# Fitting a minibinder to an alpha-ribazole phosphatase family protein

This site mixes aromatic side chains, which favor a nonpolar covering, with charged ones, which are costly to bury without a partner. A binder has to accommodate both. The target is an alpha-ribazole phosphatase family protein from a Bacteroidales bacterium, and the binder has 65 residues. All structures and effects here come from prediction, with no binding measured.

Target: MDEFLCLVRHTRTAMSEGICYGQTDTDVADTFCSEYPAVVSQLEGMEFDLVYSSPLKRCLRLAELFSNNVLPDSRLLEVNFGHWEGVRWDDIFGSPDGKKWFSDYISMRCPGGESFIDLQQRAWSFLQDISGKGKRILAVTHAGLMRAMLVRLGLEEADTVFGKKIPFGGVVMLEKTPGGYICQTKLEPR

Starting binder: VNEEYLKKAKKDLFGDDFDLDDEWNMLYALKRFIEALMKLSGRSFDEFTSEDFSEARSELLSYVR

Predicted starting complex, target first:
Amino acid sequence: MDEFLCLVRHTRTAMSEGICYGQTDTDVADTFCSEYPAVVSQLEGMEFDLVYSSPLKRCLRLAELFSNNVLPDSRLLEVNFGHWEGVRWDDIFGSPDGKKWFSDYISMRCPGGESFIDLQQRAWSFLQDISGKGKRILAVTHAGLMRAMLVRLGLEEADTVFGKKIPFGGVVMLEKTPGGYICQTKLEPR
Amino acid sequence: VNEEYLKKAKKDLFGDDFDLDDEWNMLYALKRFIEALMKLSGRSFDEFTSEDFSEARSELLSYVR
């Protein structure tokens, strides 16, 4: 019996361009009402047994369009950038610690934060927990978590997944079969 | 960073149809871009300042529009 997991990236945020944010609770941009109809259209005709969301406002706003009983789950959070939250990316990259991290952002933790490997671990924990809980599950989350989940499932490779697009409001459809997960959505490169 | 190096590196790596969707995609593109600039300029990674990174990121974004 096959189960479907629909992953949706939140819409544009109110955060200024070039500012590092992961778990900083920035809300949706003023364009939210012009953006969400495309997401709704992509999911038209689907009914979800359960709707999970990252607990951040930018994800909850979108998830609430699909359920009156959204289930927040912290395993769906974006990477924790730790001490770099709210700092300009250009200043991070100009610093010794930022340069060191930039050379290997897959395996290295941000200062006081997470690595991409840490994301894969909590994405896996989420996937294990939802198994068998519904036939059609929606999870509203972040681009980093979506990439981590795809890599952990063997559907993408860590060294190339960051060059593939996951646009704001982008949808990734996963089917769970007895043989594992199948990605029904084609990620476009760069 | 020299403006000619910025434009050359971007064109050589990404061509004219370059587009970015998110910060992770930006980090990936910027990493490749800085590596190319290091080769063109002869500068080591440690010699790049926050202003150099700002110029590089701004050049990448000039094709997103």

Each mutant is made from, and compared with, the best design so far, called the reference. Changes are always in the binder.

## L30E and R57E

Q: What happens with glutamate at both positions?

A: The pair is predicted to be harmful. In the reference, binder Leu30 lies against target Phe93 and Phe102, and binder Arg57 forms a salt bridge with target Asp90. The mutant cannot be placed reliably, so any explanation is tentative: one new charge would face aromatic rings, the other a like charge.

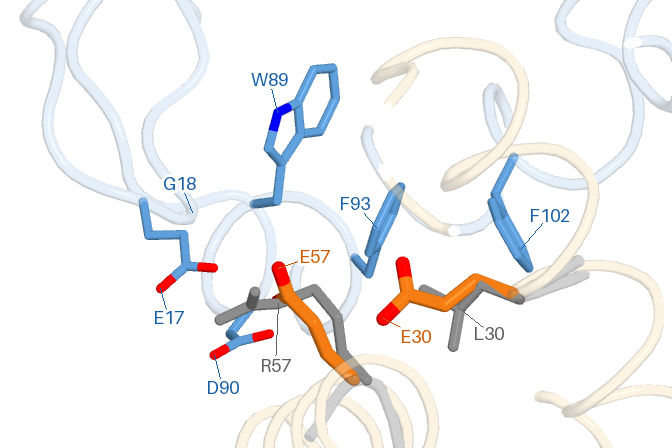
L30E and R57E near target Asp90, Phe93 and Phe102, with old side chains gray, new ones orange and target residues blue. Dashes in these pictures mark polar contacts in a single prediction; only those that persist from model to model count as bonds in the text.

## F45Y and R57Y

Q: How do two tyrosines fare?

A: They are predicted to be helpful, and this mutant becomes the reference. Binder Phe45 rested on target Lys99 and Phe102; Tyr45 hydrogen-bonds to the backbone of target Lys99 and Ser103. Binder Tyr57 trades arginine's salt bridge for packing against target Trp89, Asp90 and Phe93. Either the added hydrogen bonds or the broader packing could account for the gain.

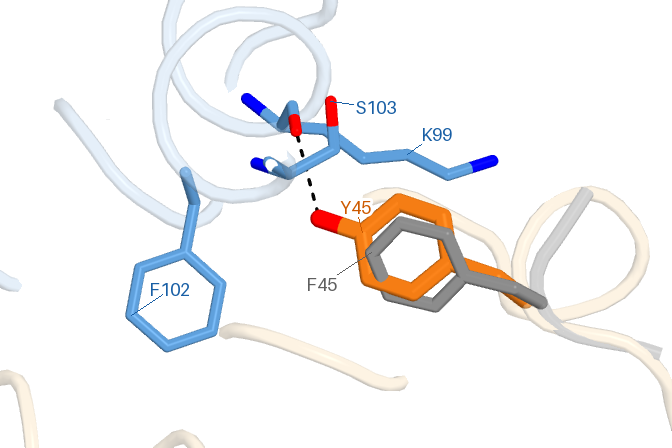
F45Y beside target Lys99, Phe102 and Ser103, with the old binder overlaid on the new pose.

## L30I and F53L

Q: Does the exact shape of these nonpolar residues matter?

A: The changes are predicted to be harmless, and the reference stays. Like their predecessors, binder Ile30 and Leu53 both touch target Phe93 and Phe102, with Leu53 also reaching target Lys99. This patch seems to accept more than one hydrophobic shape.

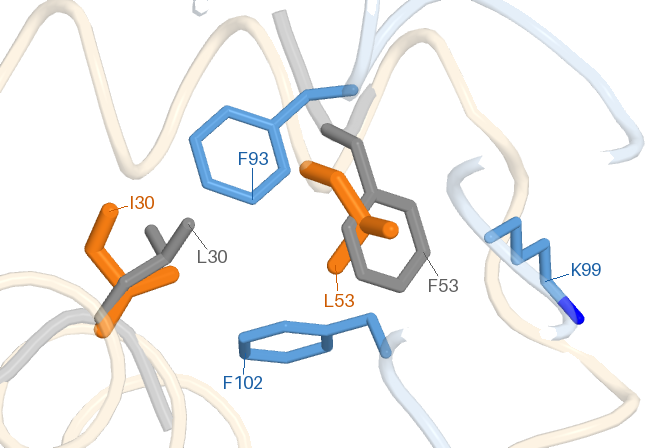
L30I and F53L against target Phe93, Lys99 and Phe102.

## Y45T and S54L

Q: What comes of shrinking one side chain and enlarging another?

A: The combination is predicted to be harmless, without displacing the reference. Binder Thr45 loses tyrosine's hold on target Lys99 and Ser103. Binder Leu54 replaces serine's hydrogen bond to target Asp90 with packing on target Asp90, Phe93 and Gly94. The new packing may offset the loss.

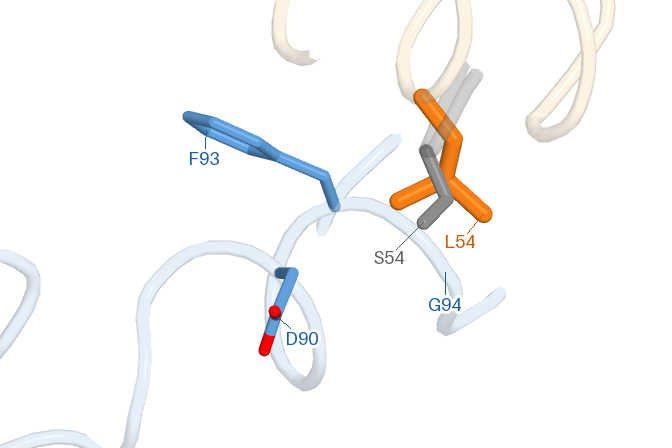
S54L beside target Asp90, Phe93 and Gly94.

## D21V and Y45T

Q: What if Thr45 is paired with valine at 21?

A: This mutant is predicted to be very harmful. Binder Asp21 had a salt bridge to target Arg12 and a backbone hydrogen bond to target Arg9; Val21 keeps only the contact with target Phe168. Binder Thr45 again finds no steady partner. Its earlier tolerance casts suspicion on Val21, though Leu54 is no longer there to compensate.

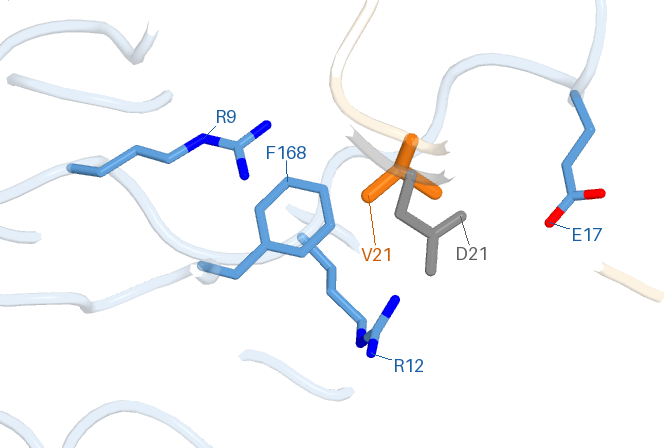
D21V near target Arg9, Arg12 and Phe168.

## N25W and Y57E

Q: How does the interface respond to tryptophan at 25 and glutamate at 57?

A: Together they are predicted to be strongly harmful. Binder Trp25 touches target Gly163 and Arg190 but gives up asparagine's hydrogen bond to the backbone of target Phe162. Binder Glu57 loses tyrosine's contact with target Trp89 and brings a negative charge close to target Asp90. Repulsion and the missing bond may both contribute.

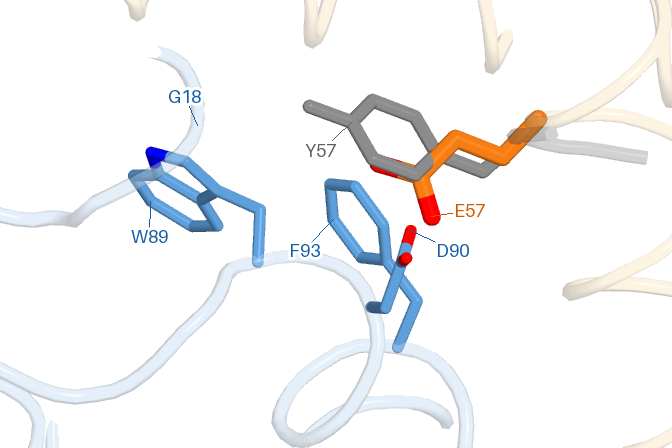
Y57E beside target Trp89, Asp90 and Phe93.

## D21N and Y28F

Q: What is the effect of removing a charge and a hydroxyl?

A: The effect is predicted to be harmful. Binder Asn21 still touches target Arg12, but without the salt bridge or the contacts to target Arg9 and Phe168. Binder Phe28 preserves tyrosine's packing on target Phe162, Gly163 and Arg190, yet cannot hydrogen-bond to that arginine. Both changes remove polar links, so neither can be singled out.

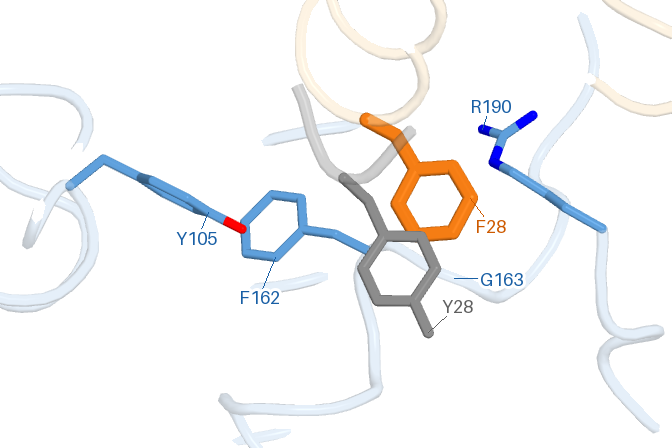
Y28F beside target Phe162, Gly163 and Arg190.

## D19E and Y57A

Q: What follows from a longer acid at 19 and alanine at 57?

A: The result is predicted to be harmless, leaving the reference in place. Binder residue 19 exchanges a contact with target Lys165 for a backbone hydrogen bond to target Arg190. Binder Ala57 loses target Trp89 but still touches target Asp90 and Phe93. A ring at 57 therefore looks dispensable, at least alongside Glu19.

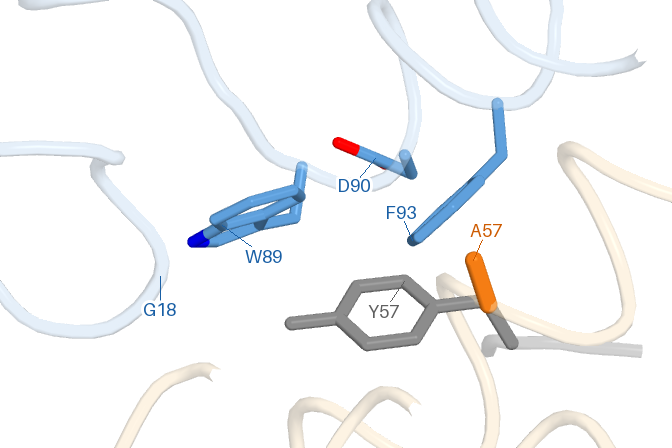
Y57A near target Trp89, Asp90 and Phe93.

## D21I and Y57D

Q: How do isoleucine at 21 and aspartate at 57 compare with the reference?

A: They are predicted to be severely harmful, and no dependable pose emerges. Binder Ile21 cannot reproduce aspartate's salt bridge to target Arg12, while binder Asp57 would put an acid where tyrosine lay against target Asp90. Both are plausible causes.

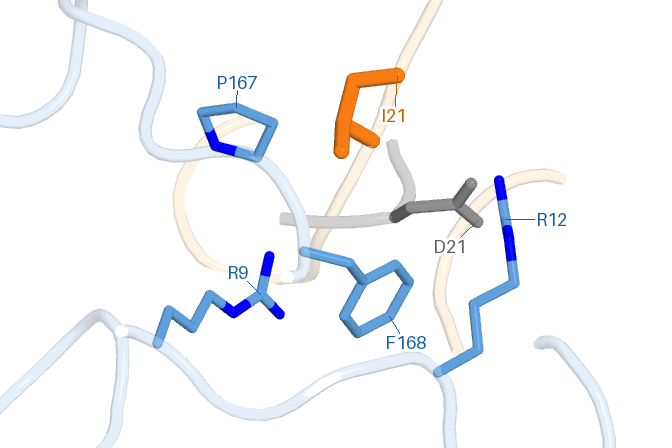
D21I near target Arg9, Arg12 and Phe168, with the mutant overlaid on the earlier design's pose.

## S50P and F53L

Q: What does proline at 50 do in company with Leu53?

A: The pair is predicted to be helpful and is carried forward as the reference. Binder Ser50 touched only target Gly94, whereas Pro50 also meets target Ser95, Pro96 and Lys99. Proline may suit this spot early in the binder's third helix, offering a rigid nonpolar surface. Binder Leu53 keeps phenylalanine's partners, target Phe93, Lys99 and Phe102. The new contacts point toward proline, but it is not tested alone.

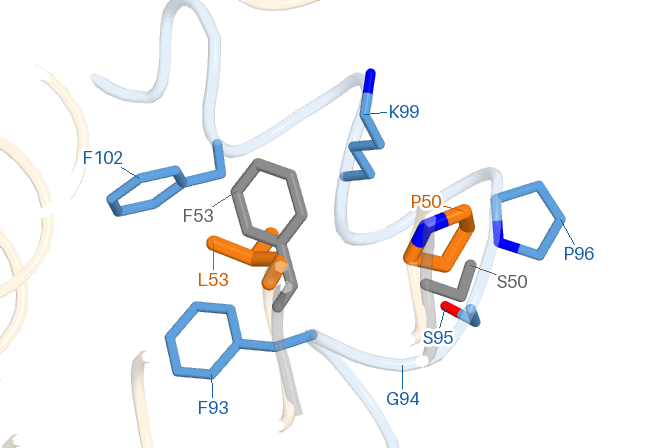
S50P and F53L against target Phe93, Gly94, Ser95, Pro96, Lys99 and Phe102.

## F18T and D22F

Q: What happens when a ring leaves 18 and one appears at 22?

A: The exchange is predicted to be harmful. Binder Phe18 lay against target Arg190, while Thr18 only grazes target Arg12. Binder Phe22 touches target Gly18 in place of aspartate's salt bridge to target Arg147. These new contacts seem poor substitutes.

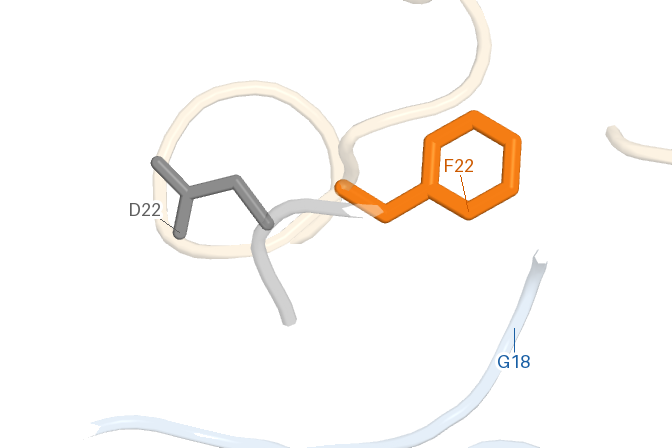
D22F near target Gly18, with the old binder overlaid on the new pose.

## F48Y and T49D

Q: How do a hydroxyl and an acid fare near target Lys99?

A: They are predicted to be harmful. Binder residue 48 keeps its backbone hydrogen bond to target Lys99, and residue 49 still only brushes that lysine. Elsewhere, binder Asp21 loses its bridge to target Arg12, but that also happens in tolerated mutants. The contacts leave this outcome unexplained.

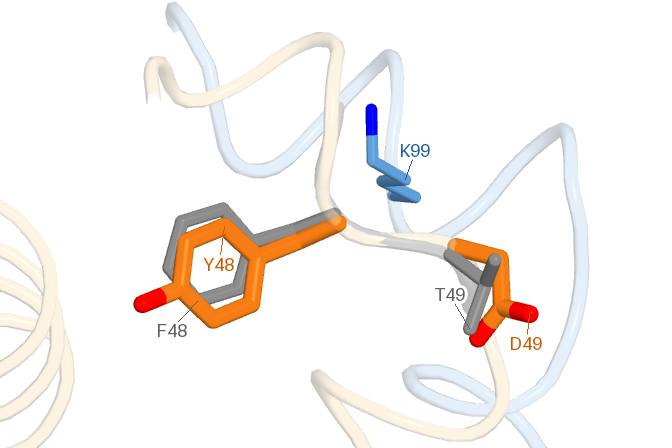
F48Y and T49D beside target Lys99.

## W24V and T49S

Q: What do smaller side chains do at 24 and 49?

A: This pairing is predicted to be harmful. Binder Trp24 hydrogen-bonds to target Glu78 and fills a pocket lined by target Val79, Phe116, Ala143, Gly144, Arg147 and Phe162. Val24 makes no lasting contact, probably because it is too short. Binder Ser49, like threonine, scarcely meets target Lys99, making the vacated pocket the likelier cause.

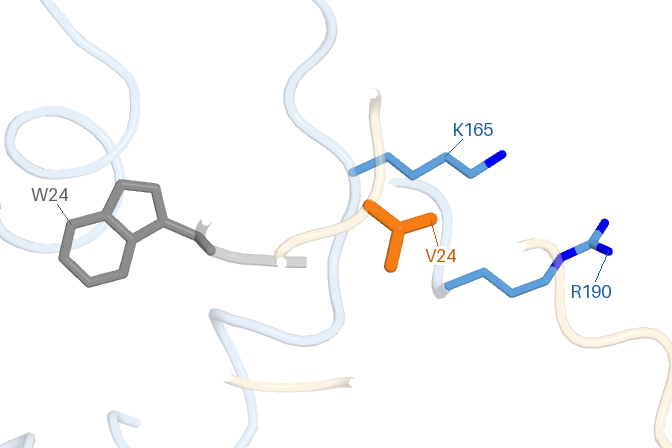
W24V with target Lys165 and Arg190, the old binder overlaid on the new pose.

## M26W and L27N

Q: What about more bulk at 26 and an amide at 27?

A: These changes are predicted to be harmful. Binder Met26 touched target Trp89 and Phe93, but Trp26 holds neither. Binder Leu27 nestled among target Trp89, Phe93, Trp101, Phe102 and Tyr105; Asn27 retains only the last. The aromatic cluster loses much of its nonpolar covering, a likely reason for the decline.

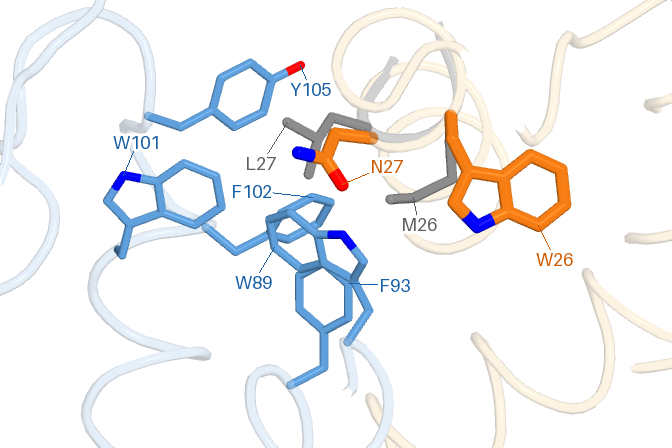
M26W and L27N near target Trp89, Phe93, Trp101, Phe102 and Tyr105.

## D19Q and L30I

Q: How does Ile30 fare with glutamine at 19?

A: The mutant is predicted to be harmful. Binder Ile30 keeps leucine's contacts with target Phe93 and Phe102. Binder residue 19 remains marginal, skimming target Arg190 instead of target Arg9 and Pro167. Lost charge beside these arginines might matter, but the contacts offer no clear cause.

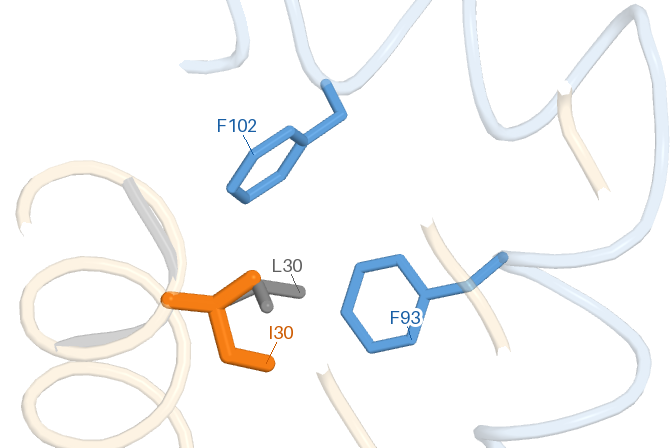
L30I against target Phe93 and Phe102.

## W24L and D46E

Q: What happens with leucine at 24 and a longer acid at 46?

A: The two are predicted to be harmless, and the reference is retained. Binder Leu24 lacks tryptophan's hydrogen bond to target Glu78 but, unlike valine, still reaches target Phe116, Gly144 and Phe162. Binder Glu46, like aspartate, hardly touches target Lys99. Partial hydrophobic filling of the pocket appears sufficient.

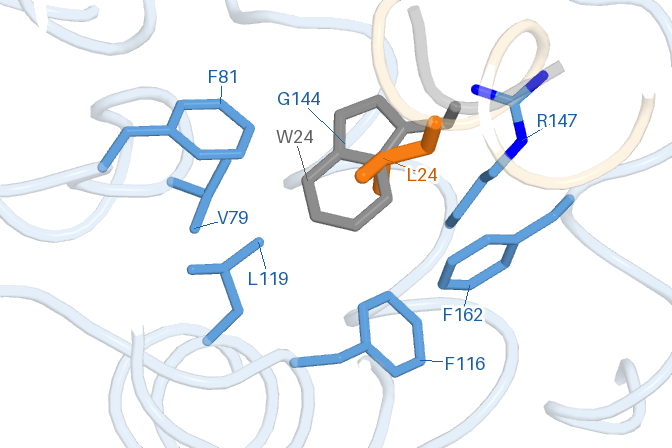
W24L among target Phe116, Gly144, Arg147 and Phe162.

## F18L and E23N

Q: What do leucine at 18 and asparagine at 23 bring?

A: They are predicted to be harmless and are not adopted. Binder Leu18 preserves the packing on target Arg190. Binder Glu23 rested against target Tyr21 and Trp89, while Asn23 hydrogen-bonds to the former's backbone and to the latter. The added bonds bring no net gain, perhaps because they merely replace bonds to water.

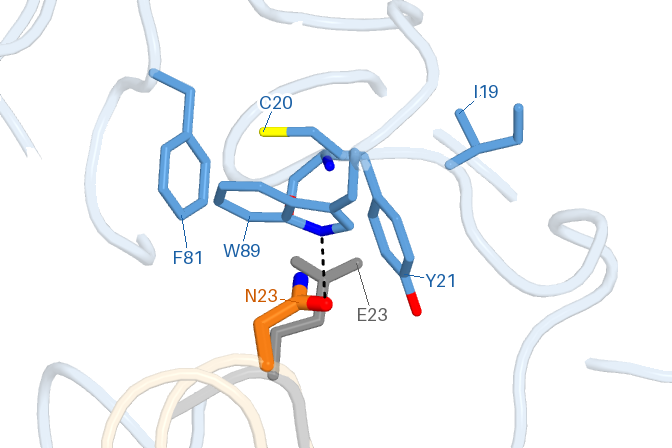
E23N near target Tyr21, Phe81 and Trp89.

## E23N and L53F

Q: What if Asn23 accompanies a return to phenylalanine at 53?

A: This combination is predicted to be harmful. Binder Asn23 makes the same hydrogen bonds as before and also touches target Phe81. Binder Phe53 shares leucine's partners, target Phe93, Lys99 and Phe102. Leucine may fit better once Pro50 is present, although the contacts do not show why.

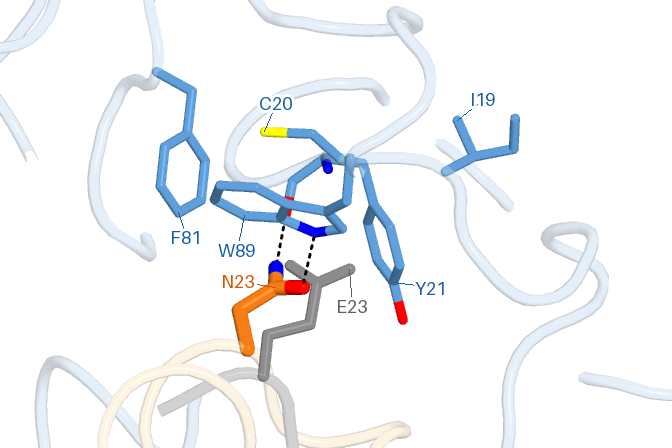
E23N beside target Tyr21, Phe81 and Trp89.

## The resulting design

The best design carries F45Y, S50P, F53L and R57Y. It is predicted to be far better than the start, with a confidently modelled interface.

Final binder: VNEEYLKKAKKDLFGDDFDLDDEWNMLYALKRFIEALMKLSGRSYDEFTPEDLSEAYSELLSYVR

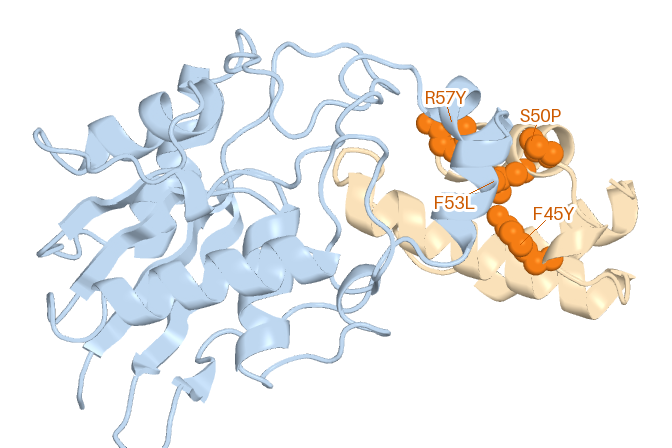
The final complex, with the target pale blue, the binder pale orange and side chains that differ from the start as orange spheres.

## What this target wants

Since every mutant contains two changes, preferences at single positions are inferences. The predictions favor nonpolar side chains at binder positions 26, 27, 30 and 53, covering the target's aromatic cluster around Phe93 and Phe102. Binder position 24 needs enough hydrophobic reach to meet target Phe116 and Phe162, which tryptophan and leucine provide.

Near the target stretch from Asp90 to Ser103, the favored binder combination is Tyr45, Pro50, Leu53 and Tyr57, though smaller residues at 45 and 57 are tolerated in some pairings. Across the site, the predictions favor keeping binder Asp21 and Asp22 opposite target Arg12 and Arg147, binder Asn25 at the backbone of target Phe162, and binder Tyr28 and a nonpolar residue 18 against target Arg190.

They argue against an acid at binder position 57 beside target Asp90, polar residues at 27 or 30, tryptophan at 26, valine at 24, and removal of the charge at 21 or 22.